# Reshaping a nanobody against a Streptomyces SH3 domain protein

The target is an SH3 domain-containing protein from Streptomyces, possibly just one domain of it.

Target sequence: MPTAAVAAPACTHPSHTNNSSSYGYVLVDALARRSGPSTSCDAYGYANRNAKVYFHCYVVGESIDGEPNWIWGRIEGTQQEGWFSMKYLNNRGVFTNHC

The site spans strands and loops, mixing exposed hydrophobic side chains with acidic and basic ones. The binder is a nanobody that meets it with framework residues and the loops CDR2 and CDR3.

Starting binder: QVQLQESGGGLVQAGGSLRLSCAASGGTFSNLDMGWFRQAPGKEREFVAASIVRNGRTYYADSVRGRFTISRDNAKNTVYLEMNSLKPEDTAVYYCAARSSSKGFNPPGSDVDFWGQGTQVTVSS

Here is the predicted structure of the unmutated complex.
């Protein structure tokens, strides 16, 4: 880890969220739920294929195979929040606000 | 192409330990990301653990972190899941899983390319 990684505070939840009707379903067998919008941030856990994720807000983070957007969201039926790459989620809602 | 064979399942008392093995054949083991999933009756299959070749890291579901350890033996083309402090809720069919390590960075999400047949783990209280 570089010493300048003091800037790595990008591995944190957003300071606020928003009540969005946006949601999506996990498109892969396991999707990391991370502490920040980057694969350099630790995973809290994983969402399984077909899990429904409520999208609270998004940011631009590490690009994953051309997809730069990451969602701060919560797995339906749980209190498990985290950052998810949009690459592996569909979006069945209308609009997700920037964080 | 790649074939996966699990073994080591069985009945164990709560608080006990068990080690699952998964032997891989038909491919180049050092190029496979390996993992374990499990499925209890009436539930969706869920991720348990993964060993990723490119970054050398291991990943665990929240429910097993600290109790389960995934490891490899390249000489035997085998991945292991060491399960300690077992609980009745760990009861499930455990499936070995593999994905070609491929193609760049993988940890945010992945599909499984090859599945094993499963081995039953039953934890009695």
């Amino acid at each position: 880890m570089p010493t300048a990684a003091v800037a790595a505070p990008a591995c944190t939840h957003p300071s606020h969220t928003n009540n969005s009707s946006s949601y999506g379903y996990v498109l892969v067998d396991a999707l990391a739920r991370r502490s920040g919008p980057s694969t350099s941030c630790d995973a809290y856990g994983y969402a399984n294929r077909n899990a429904k994720v409520y999208f609270h807000c998004y940011v631009v983070g590490e690009s994953i195979d051309g997809e730069p957007n990451w969602i701060w969201g919560r797995i339906e039926g749980t209190q498990q929040e985290g950052w998810f790459s949009m690459k592996y989620l569909n979006n069945r809602g209308v609009f997700t606000n920037h964080c | 192409q790649v074939q996966l064979q699990e073994s080591g399942g069985g009945l164990v008392q709560a608080g006990g330990s068990l080690r699952l093995s998964c032997a891989a054949s038909g491919g180049t083991f050092s190029n496979l990301d390996m993992g374990w999933f499990r499925q209890a009756p009436g539930k969706e299959r869920e991720f348990v653990a993964a060993s990723i070749v490119r970054n050398g890291r291991t990943y665990y579901a929240d429910s097993v972190r600290g109790r389960f350890t995934i490891s490899r033996d390249n000489a035997k083309n085998t991945v292991y899941l060491e399960m300690n402090s077992l609980k009745p809720e760990d009861t499930a069919v455990y499936y070995c899983a593999a994905r070609s390590s491929s193609k760049g960075f993988n940890p945010p999400g992945s599909d499984v390319d090859f599945w094993g047949q499963g081995t039953q783990v039953t934890v009695s209280s």

Numbering runs sequentially along each chain, without an antibody scheme. All structures and binding outcomes here are computed; none is measured. Each mutant carries swaps in the binder and is compared with the parent, the best design so far.

## 1. Positions 108, 109 and 111

Problem: In CDR3, Pro108 hydrogen-bonds backbone to backbone with target Ala32, and Gly109 grazes target Val28, Ala30, Leu31 and Tyr88. Asp111 salt-bridges target Arg49 and bonds to the backbone of target Asp29, despite their like charges. What do p.Pro108Phe, p.Gly109Trp and p.Asp111Val do?

Solution: Predicted binding is reduced, and the parent stays. No reliable pose emerges; the added rings may crowd the loop.

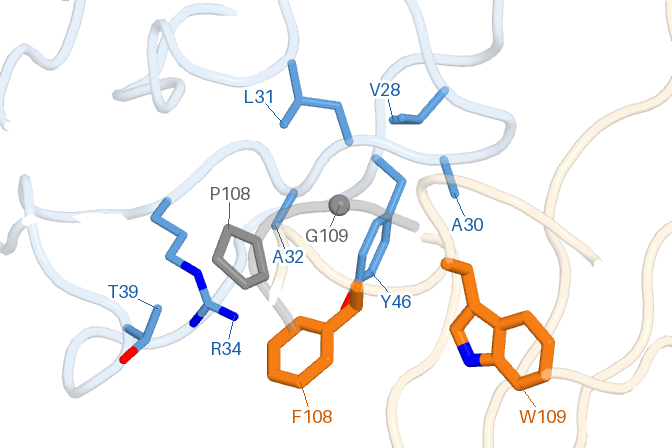
Swaps p.Pro108Phe and p.Gly109Trp on the parent's pose near target Ala30, Leu31 and Ala32, with old side chains gray, new ones orange and target residues blue. Throughout, dashed lines are the polar contacts of just the one model drawn; the text goes by what most predictions agree on, which may be fewer bonds.

## 2. Positions 59, 105 and 109

Problem: Tyr59 in CDR2 rests against target Tyr46, Phe105 against target Thr39, and Gly109 skims the surface. How do p.Tyr59His, p.Phe105Leu and p.Gly109Arg fare?

Solution: The mutant is a predicted loss and is dropped. Its placement is uncertain, so contacts cannot explain why.

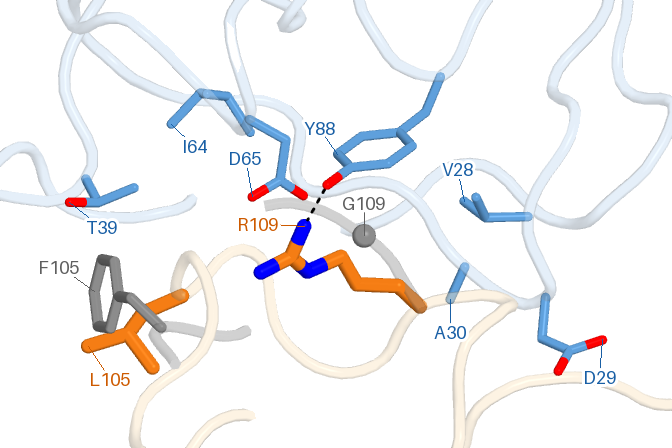
Swaps p.Gly109Arg and p.Phe105Leu with target Thr39, Ile64 and Tyr88.

## 3. Positions 108 and 111

Problem: Pro108 bonds to the target backbone, and Asp111 pairs with target Arg49. What follows from p.Pro108Arg and p.Asp111Glu?

Solution: Predicted affinity falls, with no dependable pose, and the parent stands. Glutamate preserves the charge, so its extra length or the loss of proline's rigidity may be responsible.

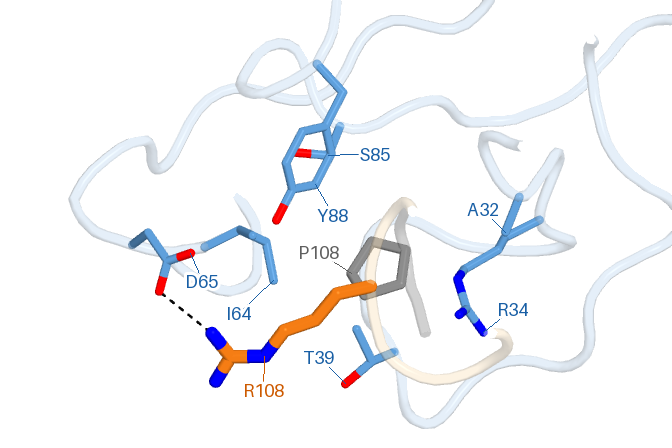
Swap p.Pro108Arg with target Ala32, Arg34 and Asp65.

## 4. Positions 106, 107 and 111

Problem: Asn106 has no lasting contact, Pro107 brushes target Arg34, and Asp111 lies between the target's Arg49 and Asp29. What about p.Asn106Ser, p.Pro107Gln and p.Asp111Asn?

Solution: Predicted binding is improved, making this the parent. Ser106 gains a backbone hydrogen bond with target Arg34, while Asn111 hydrogen-bonds to target Arg49 and the Asp29 backbone. Binder Phe105 and Pro108 gain contacts with target Tyr46 and Tyr88 respectively, though the framework loses its packing on target Ala30. Relief of repulsion from Asp29 may contribute, but no swap is tested alone.

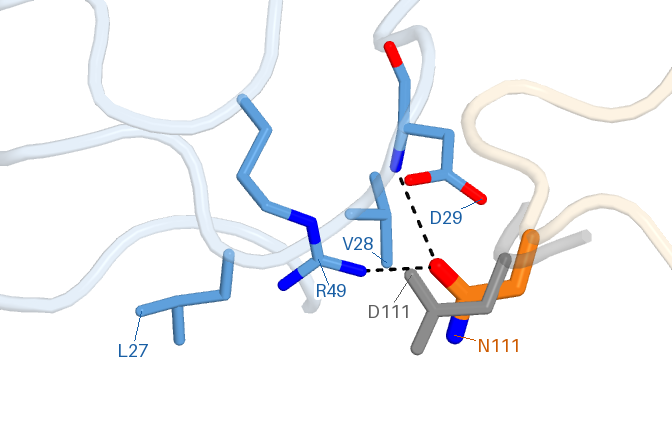
Swap p.Asp111Asn with target Val28, Asp29 and Arg49.

## 5. Positions 108 and 109

Problem: Pro108 now nestles against target Thr39, Ile64, Ser85 and Tyr88, with Gly109 lightly touching the surface beside it. How do p.Pro108Arg and p.Gly109Phe compare?

Solution: Predicted binding is sharply reduced, and the swaps are discarded. No trustworthy pose results; this turn probably lacks room for so much bulk.

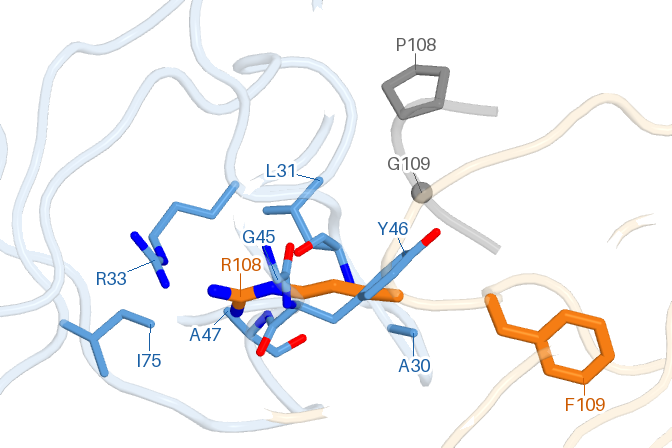
Swaps p.Pro108Arg and p.Gly109Phe on the parent's pose near target Ala30, Leu31 and Tyr46.

## 6. Positions 106, 108 and 111

Problem: Ser106 bonds to target Arg34, Pro108 packs against target Ile64, and Asn111 bonds to target Asp29 and Arg49. What comes of p.Ser106Tyr, p.Pro108Glu and p.Asn111Leu?

Solution: They are predicted to diminish binding and are not kept. The pose is unresolved, though a charge plausibly suits proline's largely nonpolar niche poorly.

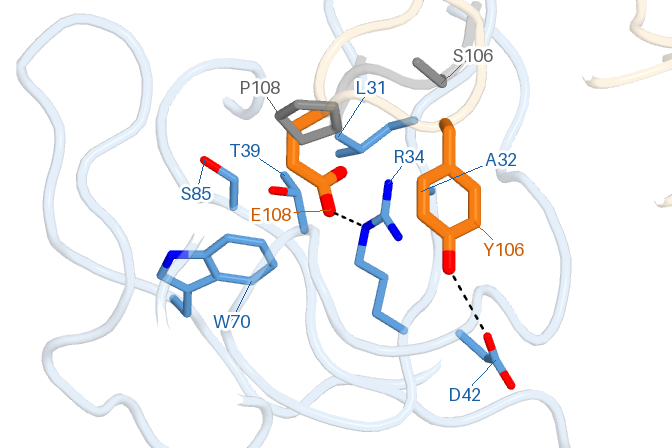
Swaps p.Pro108Glu and p.Ser106Tyr with target Ala32, Arg34 and Thr39.

## 7. Positions 106 and 110

Problem: Ser106 has a backbone hydrogen bond with target Arg34, and Ser110 pairs its backbone with that of target Asp29 and Ala30. What do p.Ser106Asp and p.Ser110Gly bring?

Solution: A predicted gain, and both carry forward. The same bonds persist, so contacts do not explain it. Negative charge near Arg34 or glycine's backbone freedom might help.

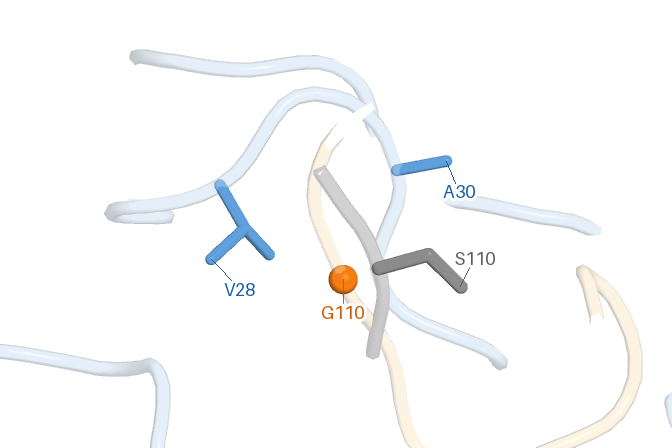
Swap p.Ser110Gly with target Val28 and Ala30.

## 8. Positions 54 and 109

Problem: Arg54 in CDR2 only grazes target Thr39, as Gly109 does target Ala30 and Tyr88. How do p.Arg54Thr and p.Gly109Arg perform?

Solution: Predicted affinity falls steeply, so the parent remains. Thr54 makes no stable contact. Arg109 salt-bridges target Asp65 and packs against target Tyr88, but binder Gly110 loses its backbone bond to target Asp29, and Asn111 its packing there. The new bridge may come at the cost of the loop's fit.

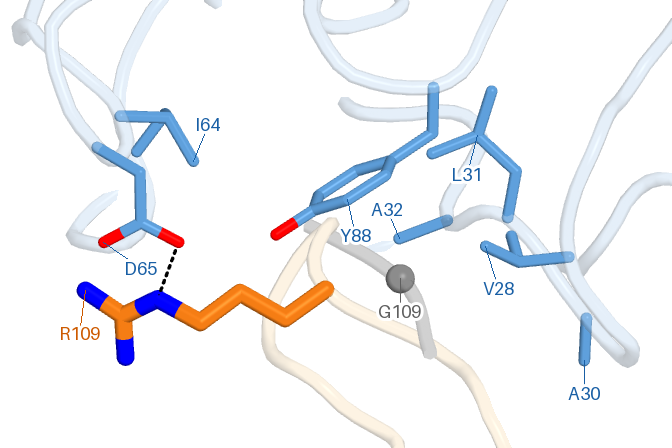
Swap p.Gly109Arg with target Ala30, Asp65 and Tyr88.

## 9. Positions 109 and 111

Problem: Gly109 skirts target Tyr88, while Asn111 packs on target Val28 and bonds to target Asp29 and Arg49. What happens with p.Gly109Pro and p.Asn111Ile?

Solution: The pair is predicted to be damaging and is set aside. Pro109 leans on Tyr88 and Ile111 on Val28, but asparagine's hydrogen bonds vanish. So do backbone bonds from binder Phe105 to target Tyr46 and binder Pro108 to target Ala32, suggesting a distorted loop.

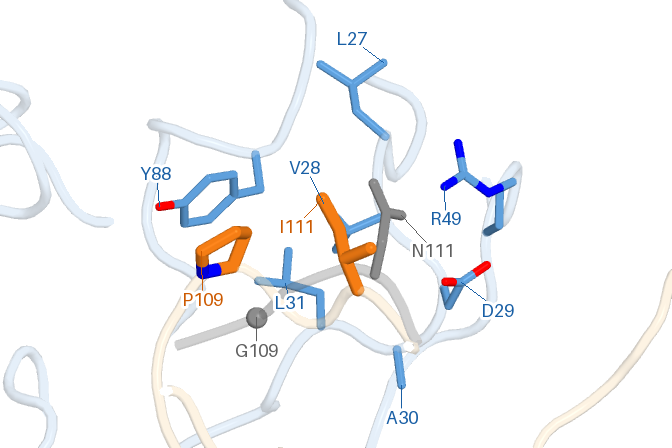
Swaps p.Asn111Ile and p.Gly109Pro with target Val28, Arg49 and Tyr88.

## 10. Positions 52, 105 and 108

Problem: Ile52 in CDR2 brushes target Tyr46, Phe105 packs and bonds there, and Pro108 sits against target Ile64 and Tyr88. What do p.Ile52Val, p.Phe105Trp and p.Pro108Arg yield?

Solution: A large predicted loss leaves the parent in place. As with every replacement of Pro108 so far, no credible pose forms, which casts suspicion on that swap.

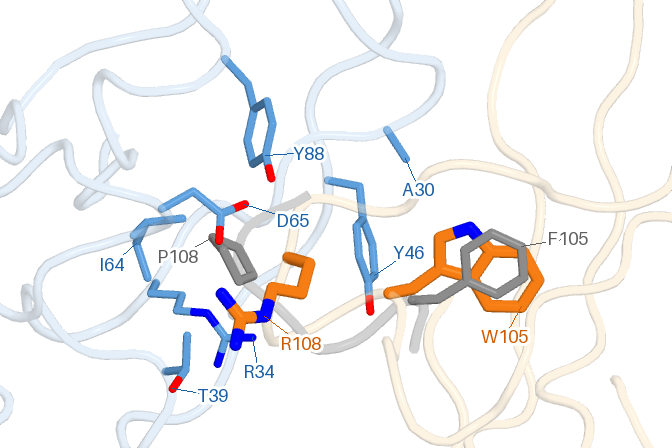
Swaps p.Pro108Arg and p.Phe105Trp on the parent's pose near target Tyr46, Ile64 and Tyr88.

## 11. Positions 107 and 111

Problem: Gln107 makes a backbone hydrogen bond with target Arg34, and Asn111 links target Asp29 and Arg49. What is the effect of p.Gln107Pro and p.Asn111Gly?

Solution: Predicted binding is reduced, and neither is retained. Pro107 packs against target Tyr88, but Gly111 hardly reaches the target, and the loop's backbone bonds with target Ala32, Arg34 and Tyr46 disappear. Proline's constrained backbone and glycine's missing side chain could both matter.

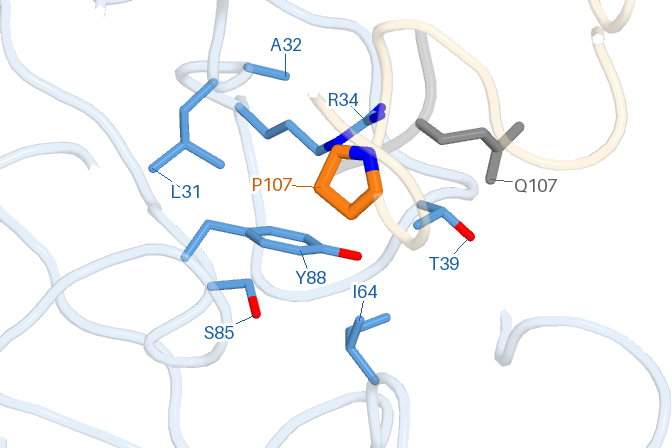
Swap p.Gln107Pro with target Ala32, Arg34 and Tyr88.

## 12. Positions 106, 107 and 110

Problem: Asp106 and Gln107 bond to target Arg34, and Gly110 to the backbone of target Asp29 and Ala30. Where do p.Asp106Gln, p.Gln107Phe and p.Gly110His lead?

Solution: Predicted affinity falls, and the parent holds. Gln106 and His110 preserve their backbone bonds, while Phe107 trades Arg34 for packing on target Ile64. That trade, or the lost negative charge, may be the cost.

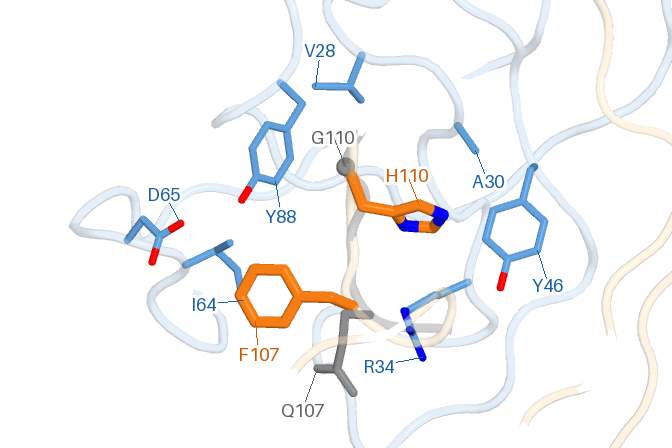
Swaps p.Gly110His and p.Gln107Phe with target Ala30, Arg34 and Ile64.

## 13. Positions 52 and 111

Problem: Ile52 lightly touches target Tyr46, and Asn111 engages target Val28, Asp29 and Arg49. How do p.Ile52Trp and p.Asn111Ser turn out?

Solution: They are predicted to diminish binding and are left behind. Trp52 finds no consistent partner. Ser111 merely grazes asparagine's partners, probably being too short to hold them.

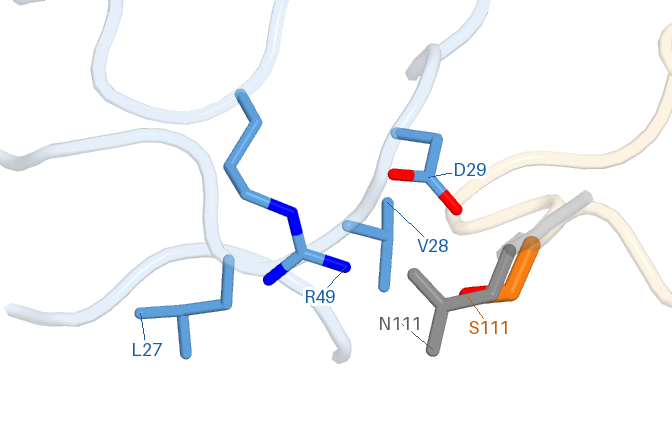
Swap p.Asn111Ser with target Val28, Asp29 and Arg49.

## 14. Positions 109, 110 and 111

Problem: Gly109, Gly110 and Asn111 run along the target from Val28 to Ala32, the latter pair bonding to its backbone. What results from p.Gly109Pro, p.Gly110Ser and p.Asn111Leu?

Solution: The mutant is predicted to be severely damaging, lacks a settled pose and is dropped. Earlier parents accommodate Ser110, so the proline and leucine are likelier causes.

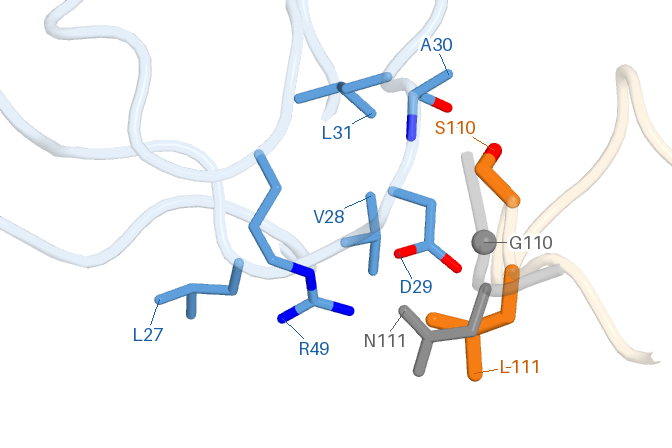
Swaps p.Gly110Ser and p.Asn111Leu with target Asp29, Ala30 and Arg49.

## 15. Positions 57, 105 and 106

Problem: Arg57 in CDR2 has no lasting contact in this parent, Phe105 packs and bonds with target Tyr46, and Asp106 bonds to target Arg34. What do p.Arg57Lys, p.Phe105Gln and p.Asp106Ser do?

Solution: They are predicted to boost binding, giving a new parent. Lys57 salt-bridges target Asp42, and binder Phe37 packs on target Asp29. Gln105 only brushes target Glu62, and Ser106 loses steady contact. The bridge may outweigh these losses, although its share is not isolated.

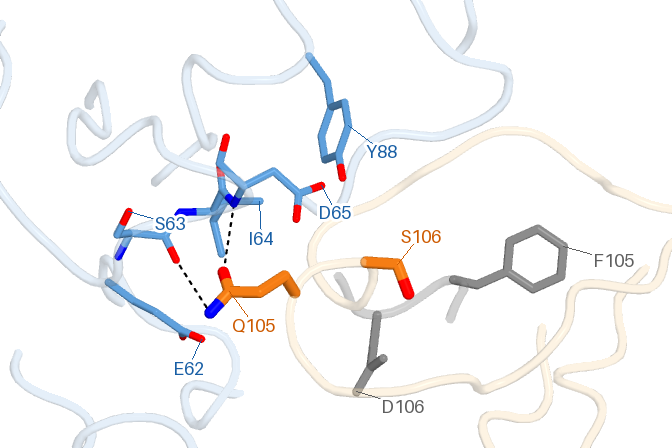
Swaps p.Phe105Gln and p.Asp106Ser, with the old binder laid onto the new pose, near target Glu62, Ile64 and Tyr88.

## 16. Positions 106 and 111

Problem: Ser106 has no stable partner, while Asn111 packs on target Val28 and bonds to target Asp29 and Arg49. How do p.Ser106Asp and p.Asn111Trp fare?

Solution: Predicted affinity rises, both are kept, and the pose shifts. Asp106 salt-bridges target Arg34; Trp111 packs on target Ala30 and pairs backbones with target Asp29. Binder Arg45 and Arg54 gain salt bridges to target Asp29 and Asp42 respectively, while Pro108 and Gly110 lose their backbone bonds. Better charge pairing in the new pose may explain the gain.

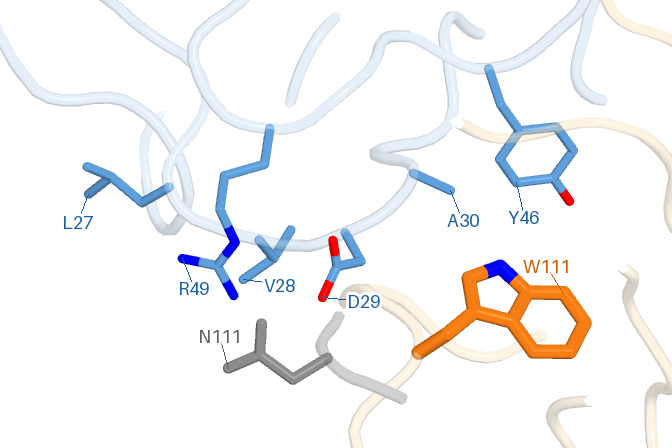
Swap p.Asn111Trp with target Asp29, Ala30 and Arg49.

## What this target wants from a binder

Mutant 16 is the best overall, with a confidently modelled interface and predicted binding far above the start. Its net swaps are p.Arg57Lys, p.Phe105Gln, p.Asn106Asp, p.Pro107Gln, p.Ser110Gly and p.Asp111Trp.

Final binder: QVQLQESGGGLVQAGGSLRLSCAASGGTFSNLDMGWFRQAPGKEREFVAASIVRNGKTYYADSVRGRFTISRDNAKNTVYLEMNSLKPEDTAVYYCAARSSSKGQDQPGGWVDFWGQGTQVTVSS

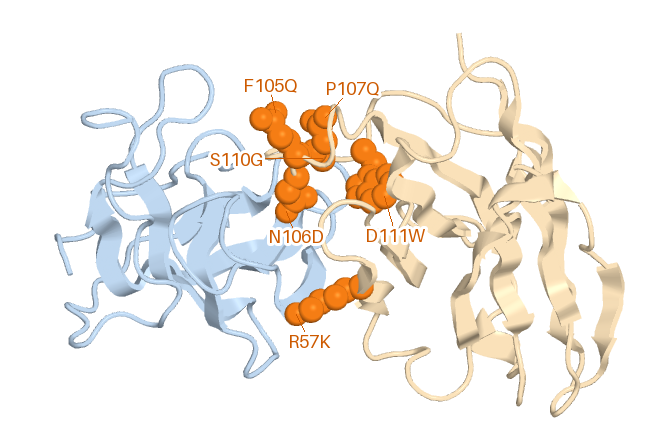
The final complex, with the target pale blue, the binder pale orange and side chains that differ from the start as orange spheres.

The predictions favor complementary charges: binder Arg54 and Lys57 facing target Asp42, binder Arg45 facing target Asp29, and binder Asp106 facing target Arg34. They also favor aromatic packing, with binder Phe37, Phe47, Trp111 and Trp115 around target Asp29 and Ala30, and binder Phe47 and Tyr59 against target Tyr46.

In CDR3, the favored turn has Gln107 bonding through its backbone to target Arg34, compact Pro108 against target Ile64, and glycines at 109 and 110. Position 111 suits asparagine in the earlier pose and tryptophan in the shifted one.

The predictions discourage replacing Pro108 or Gly109, or putting small or aliphatic side chains at 111. Every such mutant shows reduced predicted binding, though each carries more than one swap, so these lessons remain inferences.